# Side-chain swaps in a minibinder against an SRCR domain-containing protein

The target is an SRCR domain-containing protein from Actinomycetes.

Target sequence: MNESLPADVADVLAAVLNGDTLAHIALQRQVPHLSVRARCTCGCGTAYFQLDTGKVEAAPTGPGTVVAGEAQLVTEAGECPGEVLVFTQDGYLSWVEVCSWSDDLEVTLAAARHWLRTGS

Starting binder sequence: GLEELREILSEVENKDLKSLEEPLEYVRRIYEIVEEGEDKEELIRMKEIVIEIARAMMKKANFPGLSEEEFHENRQTIADGLKPIFRLIKEKLQ

Folding the sequences together gives this model.
């Protein structure tokens, strides 16, 4: 597949799934096979995935819907306006979600790329 | 005060949330606690704990039988409910 993920999705997945656990390693192997089938219509950038499960193994995140990764957003000013969550379904990447509890800042998945806390 | 907020955090961390009603009830309880806060150092600490509660609720809001879009919508509803709390803290700290 020559088509890459949208930059905001790719950057967020790389940052959130950056651990050395078996689950994160397995999920990173799924990323090259991933595509975005839809985005949230609200414009926040939440992305729902499509994945050919015949091409990769399930990650050991467990059955059902599981939060496989999360990251707090921290602005340059030190505010936490929201977070990003990465979900799996039966061990396969299913969607990445951005949530905001801020009225003052426009929190989208694209903006989140710049506010992901490294070294946490 | 702070003890009450930490109690809510513990409750959220230790139980499975079954419906949207539960986190929205926590949001109402948090608002009441923050509304009574007067000390600025305490309010700063409250803000930190409320962020912890928000993150815990987002992880726990996986109610059964919903589509991915419905899960996101529910988290948005909870997050929207938290906005008045953060607004109130900001106003009190001014």
């Amino acid at each position: 597949m020559n088509e890459s993920l949208p930059a905001d999705v790719a950057d967020v997945l790389a940052a959130v799934l950056n651990g050395d656990t078996l689950a994160h390693i397995a999920l990173q192997r799924q990323v090259p096979h991933l595509s975005v089938r839809a985005r949230c219509t609200c414009g926040c950038g939440t992305a729902y995935f499509q994945l050919d499960t015949g091409k990769v193994e399930a990650a050991p995140t467990g059955p059902g819907t599981v939060v496989a990764g999360e990251a707090q957003l921290v602005t340059e000013a030190g505010e936490c306006p929201g977070e990003v969550l990465v979900f799996t379904q039966d061990g396969y990447l299913s969607w990445v979600e951005v949530c905001s509890w801020s009225d003052d800042l426009e929190v989208t998945l694209a903006a989140a790329r710049h506010w992901l806390r490294t070294g946490s | 005060g702070l003890e009450e907020l930490r109690e809510i955090l513990s409750e959220v961390e230790n139980k499975d949330l079954k419906s949207l009603e539960e986190p929205l009830e926590y949001v109402r309880r948090i608002y009441e606690i923050v509304e009574e806060g007067e000390d600025k150092e305490e309010l700063i600490r409250m803000k930190e704990i409320v962020i912890e509660i928000a993150r815990a609720m987002m992880k726990k809001a996986n109610f059964p039988g919903l589509s991915e879009e419905e899960f996101h919508e529910n988290r948005q509803t909870i997050a929207d409910g938290l906005k008045p709390i953060f607004r109130l803290i900001k106003e009190k700290l001014q």

All structures and shifts in binding described here come from calculation, not experiment.

## The central contacts of helices 3 and 4

The first mutant combines p.Glu68Tyr and p.His72Leu in binder helix 4, and predicted affinity decreases sharply. Tyr68 gains a hydrogen bond to target Ser94, but binder positions 68 and 69 both lose their salt bridges to target Arg37. Leu72 still touches target Glu97, yet cannot replace histidine's hydrogen bonds to that residue and target Thr46. The missing polar contacts may explain the loss, though neither swap is isolated. The starting sequence remains the working design.

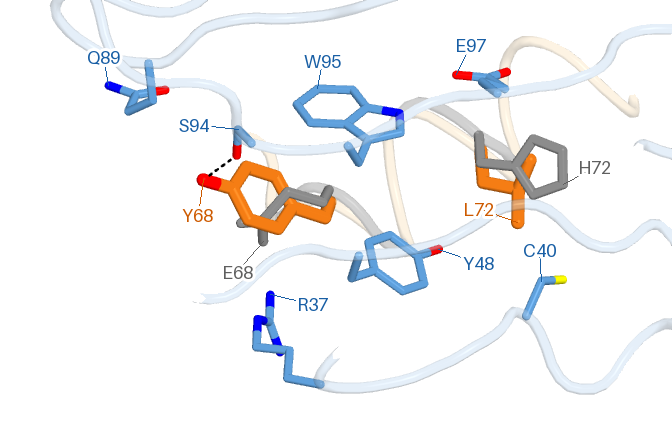
The swaps p.Glu68Tyr and p.His72Leu, with old side chains in gray, new ones in orange, and target residues including Arg37, Tyr48, Ser94 and Glu97 in blue. Dashes in these pictures mark polar contacts in a single prediction; the discussion ignores those that don't recur across predictions.

With p.Ala79Phe, also in helix 4, the design is predicted to bind worse. Alanine only grazes target Ser100 and Trp101, whereas phenylalanine rests against target Cys99 and Trp101. Added contact does not explain a loss, although the ring may be too bulky here.

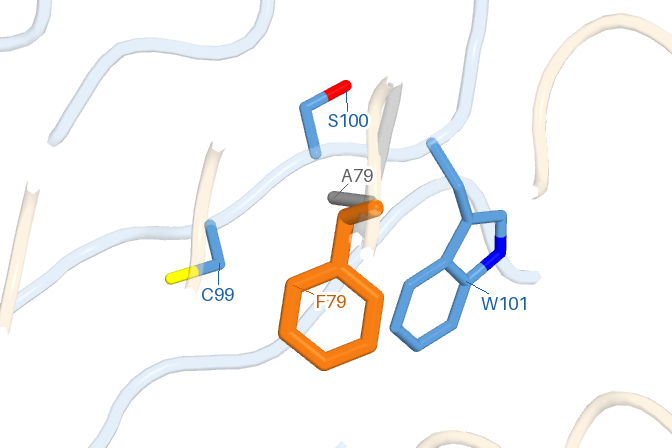
The p.Ala79Phe swap beside target Cys99, Ser100 and Trp101.

In helix 3, p.Met58Gln leaves predicted binding about the same. Methionine lies against target Glu83 and Cys99, and glutamine keeps only the first of these contacts. A neutral side chain of similar size appears sufficient, but the working design keeps methionine.

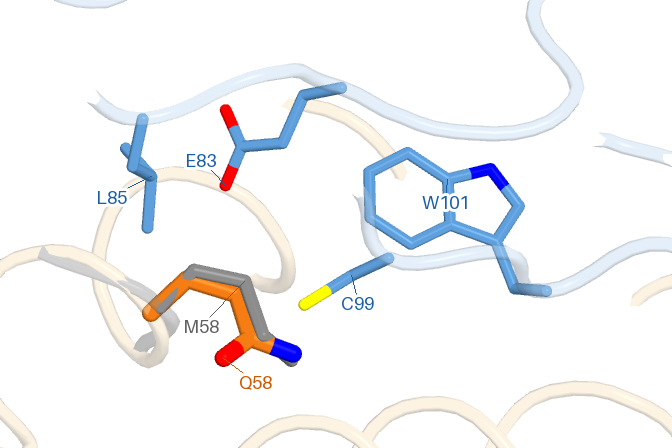
The p.Met58Gln swap near target Glu83, Leu85, Cys99 and Trp101.

Pairing p.Arg55Tyr in helix 3 with p.His72Trp gives a predicted loss. Tyr55 reaches target Trp101 but gives up arginine's salt bridges to target Glu70 and Glu83 and its hydrogen bond to target Gln72. Trp72 keeps a hydrogen bond to target Thr46 while losing the one to target Glu97. The larger aromatic surface apparently fails to repay the lost polar contacts.

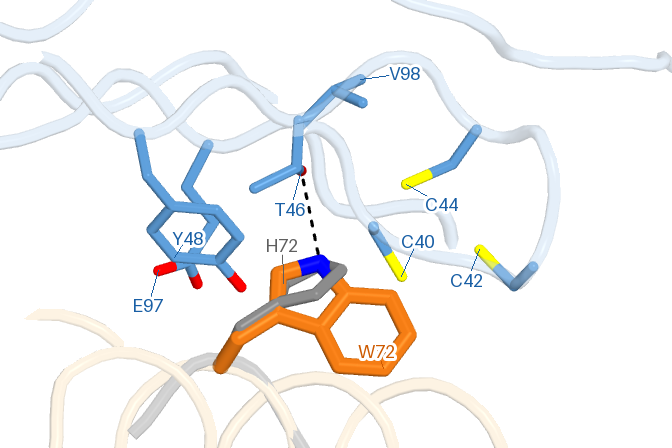
The p.His72Trp swap among target Cys40, Cys42, Cys44, Thr46 and Glu97.

The swap p.Met58Lys is strongly disfavored by the calculation. Lysine retains contact with target Glu83 and Cys99 and adds target Trp101, but forms no salt bridge. Since glutamine is tolerated, the likely cost is partly burying a charge, which strips away water without supplying a partner.

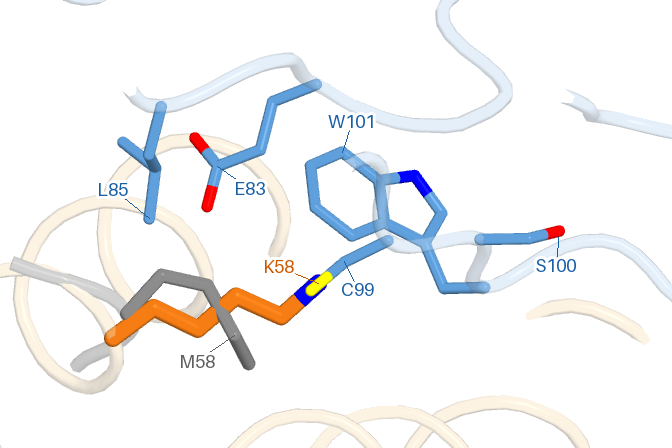
The p.Met58Lys swap beside target Glu83, Cys99 and Trp101.

Predicted binding is essentially unchanged by p.Arg45Leu, and the swap is set aside. Neither side chain at this helix 3 position holds a contact with the target. The salt bridge from binder Glu69 to target Arg37 disappears, suggesting that it contributes little by itself.

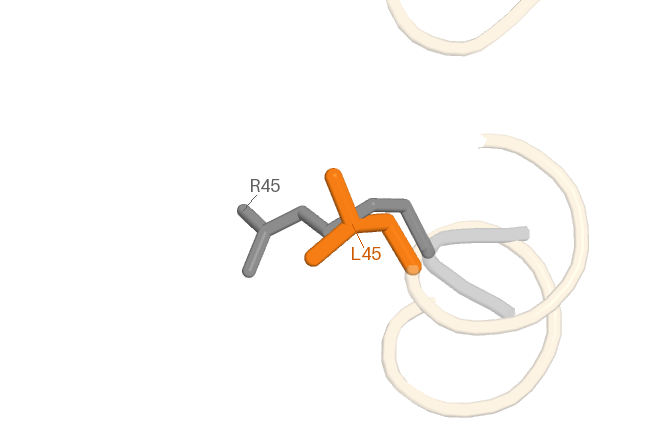
The p.Arg45Leu swap, with no target residue close enough to draw.

The next mutant carries p.Arg55Met and p.Glu68Pro, and predicted affinity increases. Met55 lies against target Glu70, Gln72 and Glu83 without arginine's polar bonds. Pro68 loses the salt bridge to target Arg37 but stays against target Tyr48 and Trp95, and binder Lys59 now reaches target Val67. Nonpolar packing may serve better than exposed salt bridges, and proline may stiffen the beginning of helix 4, but the effects cannot be separated. Both swaps enter the working design.

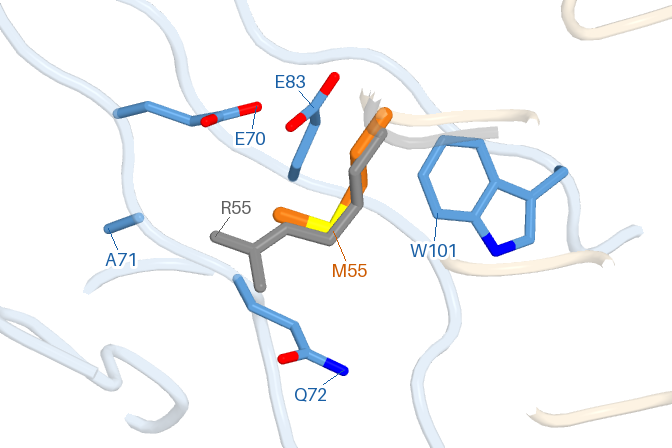
The p.Arg55Met swap near target Glu70, Gln72 and Glu83.

## The two ends of helix 4

At the C-terminal end, p.Lys90Arg makes little difference to predicted affinity. Lysine pairs with target Asp104, while arginine's broader charged group bridges to both Asp103 and Asp104 of the target. Water probably competes with the extra pairing on this loop, and Lys90 stays.

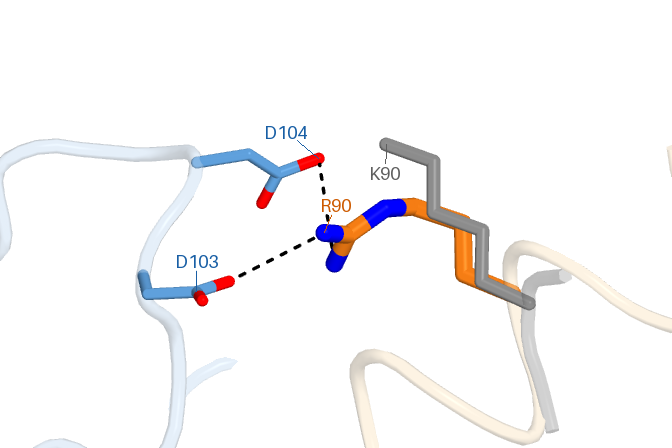
The p.Lys90Arg swap with target Asp103 and Asp104.

Near the other end, p.Phe71Ser brings a large predicted gain. Serine still touches target Trp95, as phenylalanine does, and binder Asn62 in the preceding loop now settles against target Thr65 and hydrogen-bonds to its backbone. One reasonable inference is that the bulky ring holds the surfaces apart and its removal lets them fit together. The working design adopts Ser71.

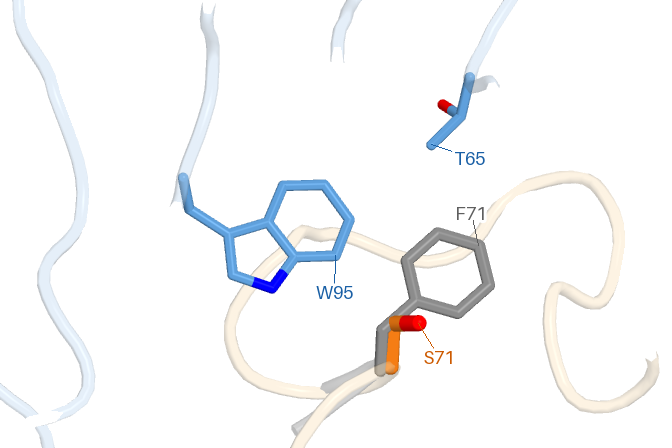
The p.Phe71Ser swap beside target Thr65 and Trp95.

## The interface rim and the surface beyond

Together, p.Leu17Phe in a loop and p.Arg45Glu in helix 3 leave predicted binding about level. Neither position engages the target steadily before or after, so the added ring and reversed charge have no direct partner there. Neither swap is kept.

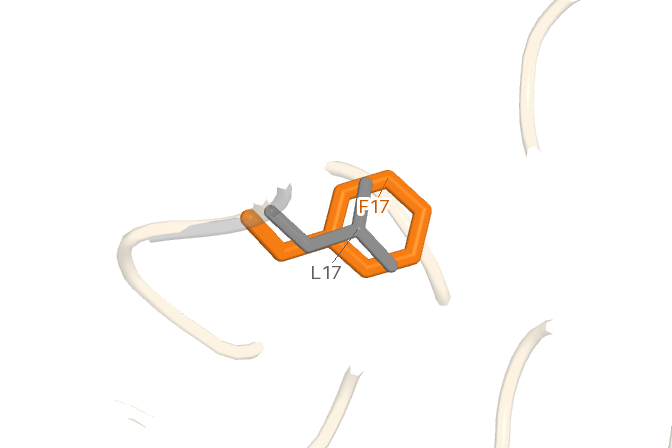
The p.Leu17Phe swap, with no target residue near enough to show.

The calculation is similarly indifferent to p.Tyr31Glu in helix 2. Exchanging an aromatic ring for an acid is a large chemical change, but neither makes lasting contact with the target. Tyr31 remains.

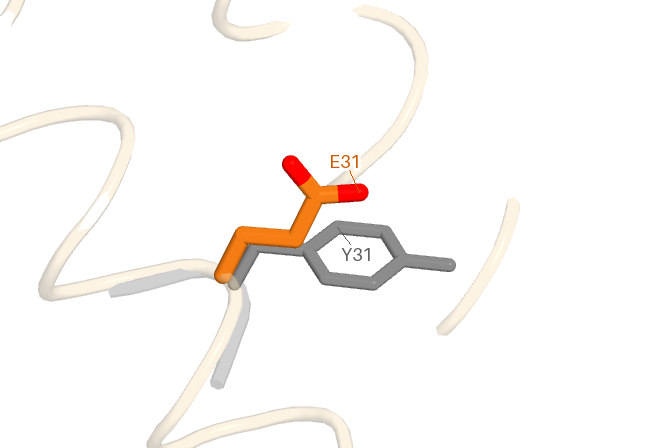
The p.Tyr31Glu swap, with no target residue in drawing range.

A mutant with p.Lys59Asn and p.Pro68Val is predicted to bind worse. In the working design, Lys59 of helix 3 lies against target Val67 and forms a salt bridge with target Glu70; the shorter asparagine offers only a hydrogen bond to that glutamate. Val68 preserves proline's contacts with target Tyr48 and Trp95, while binder Asn62 loses its hydrogen bond to target Thr65. Losing lysine's reach and charge is a plausible cause, though proline's rigidity may also matter.

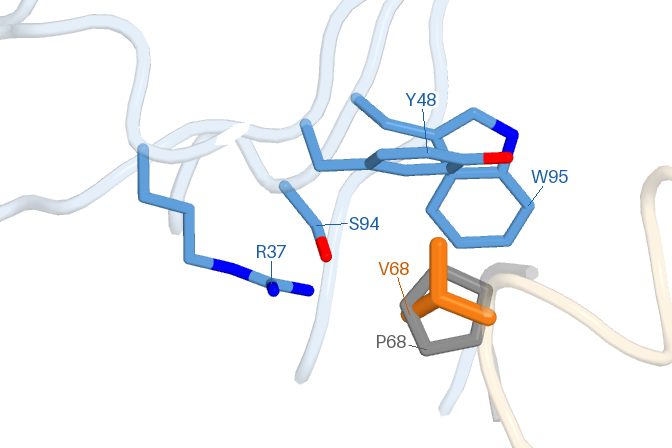
The p.Pro68Val swap near target Arg37, Tyr48, Ser94 and Trp95.

With p.Glu41Lys in helix 3, predicted affinity holds steady. Neither residue has a stable target contact, so the charge reversal makes or breaks no pairing across the interface. The swap is dropped.

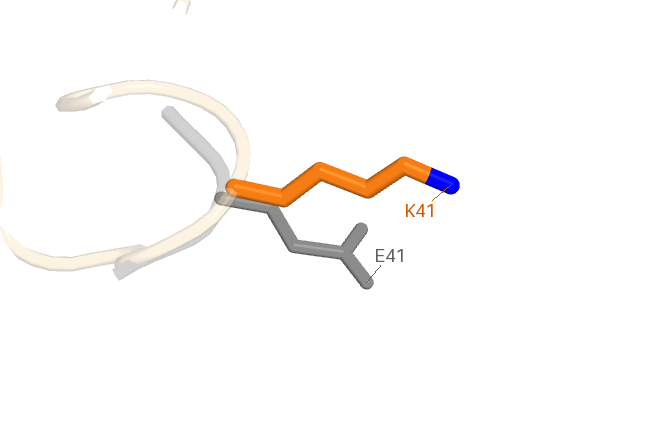
The p.Glu41Lys swap, too far from the target for any of its residues to appear.

Another reversal, p.Glu32Lys in helix 2, yields no clear predicted gain or loss. Position 32 stays off the interface, and a new contact between binder Asn62 and target Phe87 brings no evident benefit. Glu32 is retained.

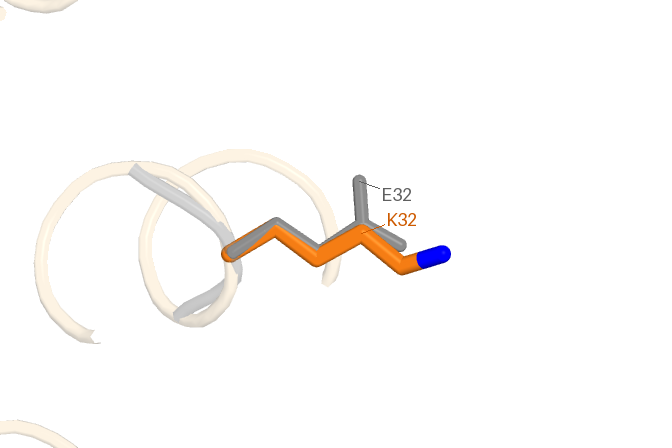
The p.Glu32Lys swap, with no target residue nearby to draw.

## The interface core and the loop between helices 3 and 4

Applied to the present working design, p.Met58Lys again greatly reduces predicted binding. Methionine here touches target Glu83 and Trp101, whereas lysine touches target Cys99 and Trp101 and does not pair with the glutamate. The same result in two backgrounds strengthens the inference that this site resists a positive charge.

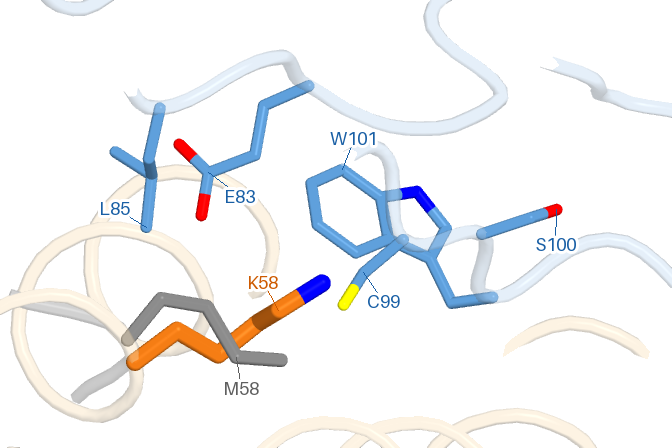
The p.Met58Lys swap among target Glu83, Leu85, Cys99 and Trp101.

The loop swap p.Asn62Leu is predicted to bind about equally well and is not adopted. Leucine loses the hydrogen bond to the backbone of target Thr65 and merely brushes target Thr65, Val67 and Phe87. That bond therefore seems dispensable, and is unlikely to account alone for the predicted gain from Ser71.

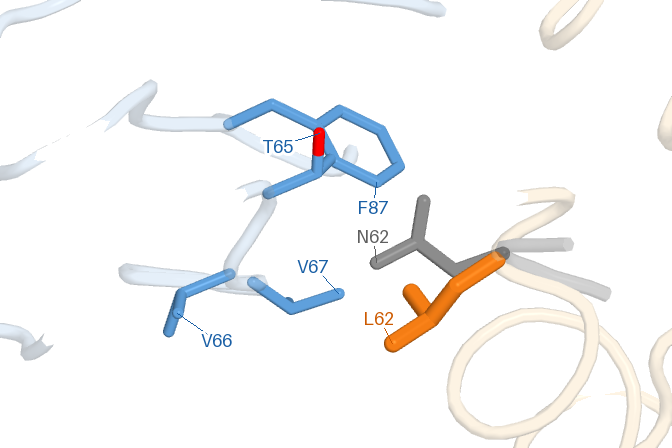
The p.Asn62Leu swap near target Thr65, Val66, Val67 and Phe87.

Combining p.Ala54Trp in helix 3 with p.Arg75Tyr in helix 4 causes a large predicted loss. Alanine touches only target Trp101, while tryptophan extends to target Glu83 and Cys99, and binder Met58 trades its usual partners for target Leu85. Tyr75 stays against target Phe87 and Glu97, but loses the salt bridge to the latter and the contact with target Cys99. Crowding, the broken charge pair or both could be responsible.

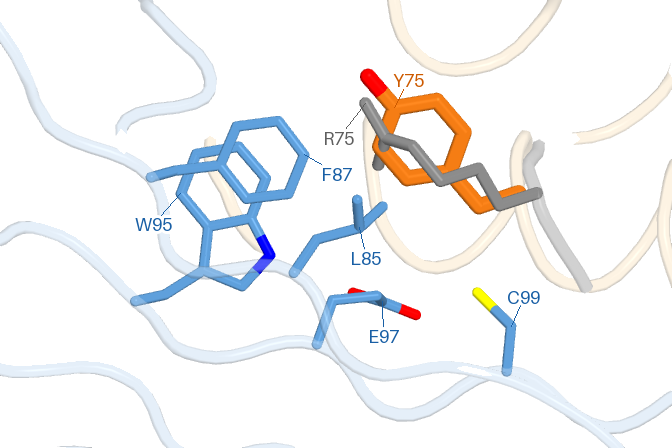
The p.Arg75Tyr swap beside target Phe87, Trp95, Glu97 and Cys99.

Predicted affinity scarcely moves with p.Met55Tyr, so methionine stays. The ring keeps contact with target Gln72 and Glu83 and exchanges target Glu70 for target Trp101. This tolerance hints that p.His72Trp drives the earlier predicted loss when paired with Tyr55, although that comparison starts from arginine in a different background.

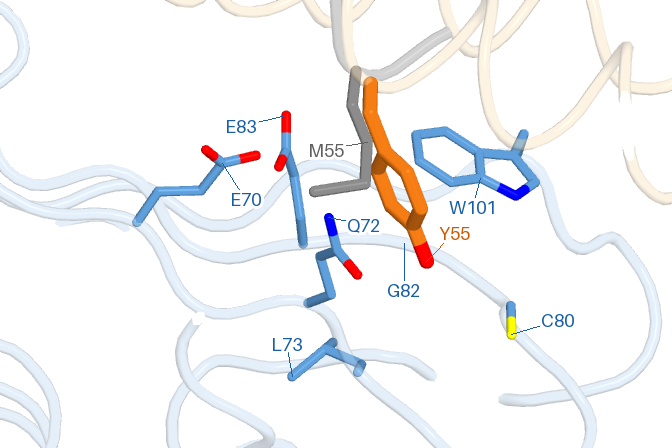
The p.Met55Tyr swap near target Glu70, Gln72, Glu83 and Trp101.

Back in the loop, p.Pro64Glu is neutral in the calculation. Neither residue makes steady contact with the target, and proline's constraint on the backbone seems unimportant here. The swap is not carried forward.

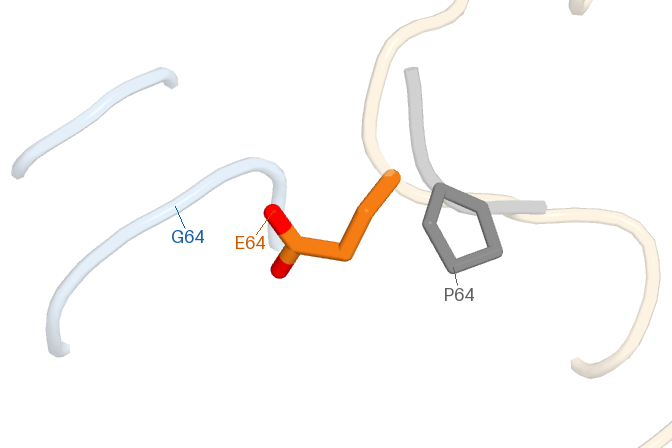
The p.Pro64Glu swap near target Gly64.

## The interface as a whole

The best design carries p.Arg55Met, p.Glu68Pro and p.Phe71Ser. It is predicted to bind far better than the starting design, and its interface is modelled with confidence.

Final binder sequence: GLEELREILSEVENKDLKSLEEPLEYVRRIYEIVEEGEDKEELIRMKEIVIEIAMAMMKKANFPGLSPEESHENRQTIADGLKPIFRLIKEKLQ

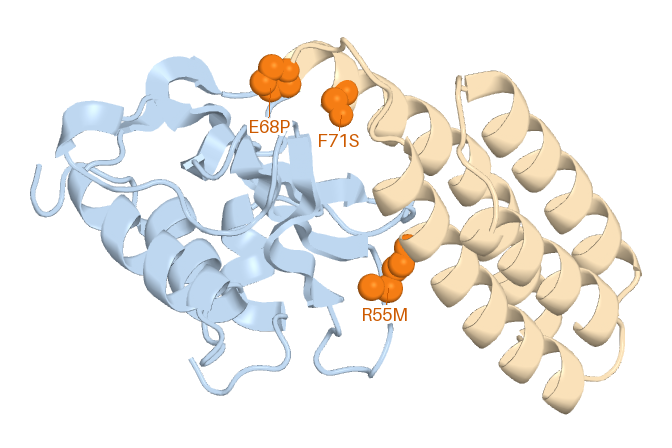
The final complex, with the target in pale blue, the binder in pale orange and the side chains changed from the start as orange spheres.

The predictions favor a binder that lays helices 3 and 4 across the target's strands and neighboring loops. Binder Ala54, Met58, Leu82, Lys83 and Phe86 surround target Trp101. Position 58 suits a neutral, flexible side chain such as methionine or glutamine, and position 55 accepts methionine or tyrosine. Beside target Trp95, a small serine at binder position 71 gives the clearest predicted gain, while Pro68 is supported only in combination with other swaps.

The calculations also favor keeping binder His72 hydrogen-bonded to target Thr46 and Glu97, binder Arg75 paired with target Glu97, and binder Lys59 paired with target Glu70, although this evidence comes from double swaps. At the edges, binder Lys47, Arg87 and Lys90 meet target Glu79, Asp103 and Asp104 respectively, but an extra salt bridge there brings no predicted benefit, nor do swaps away from the interface. The changes to avoid, by these predictions, are lysine at binder position 58, bulky rings at 71, 79 and possibly 54, and trading the central polar contacts for hydrophobic bulk.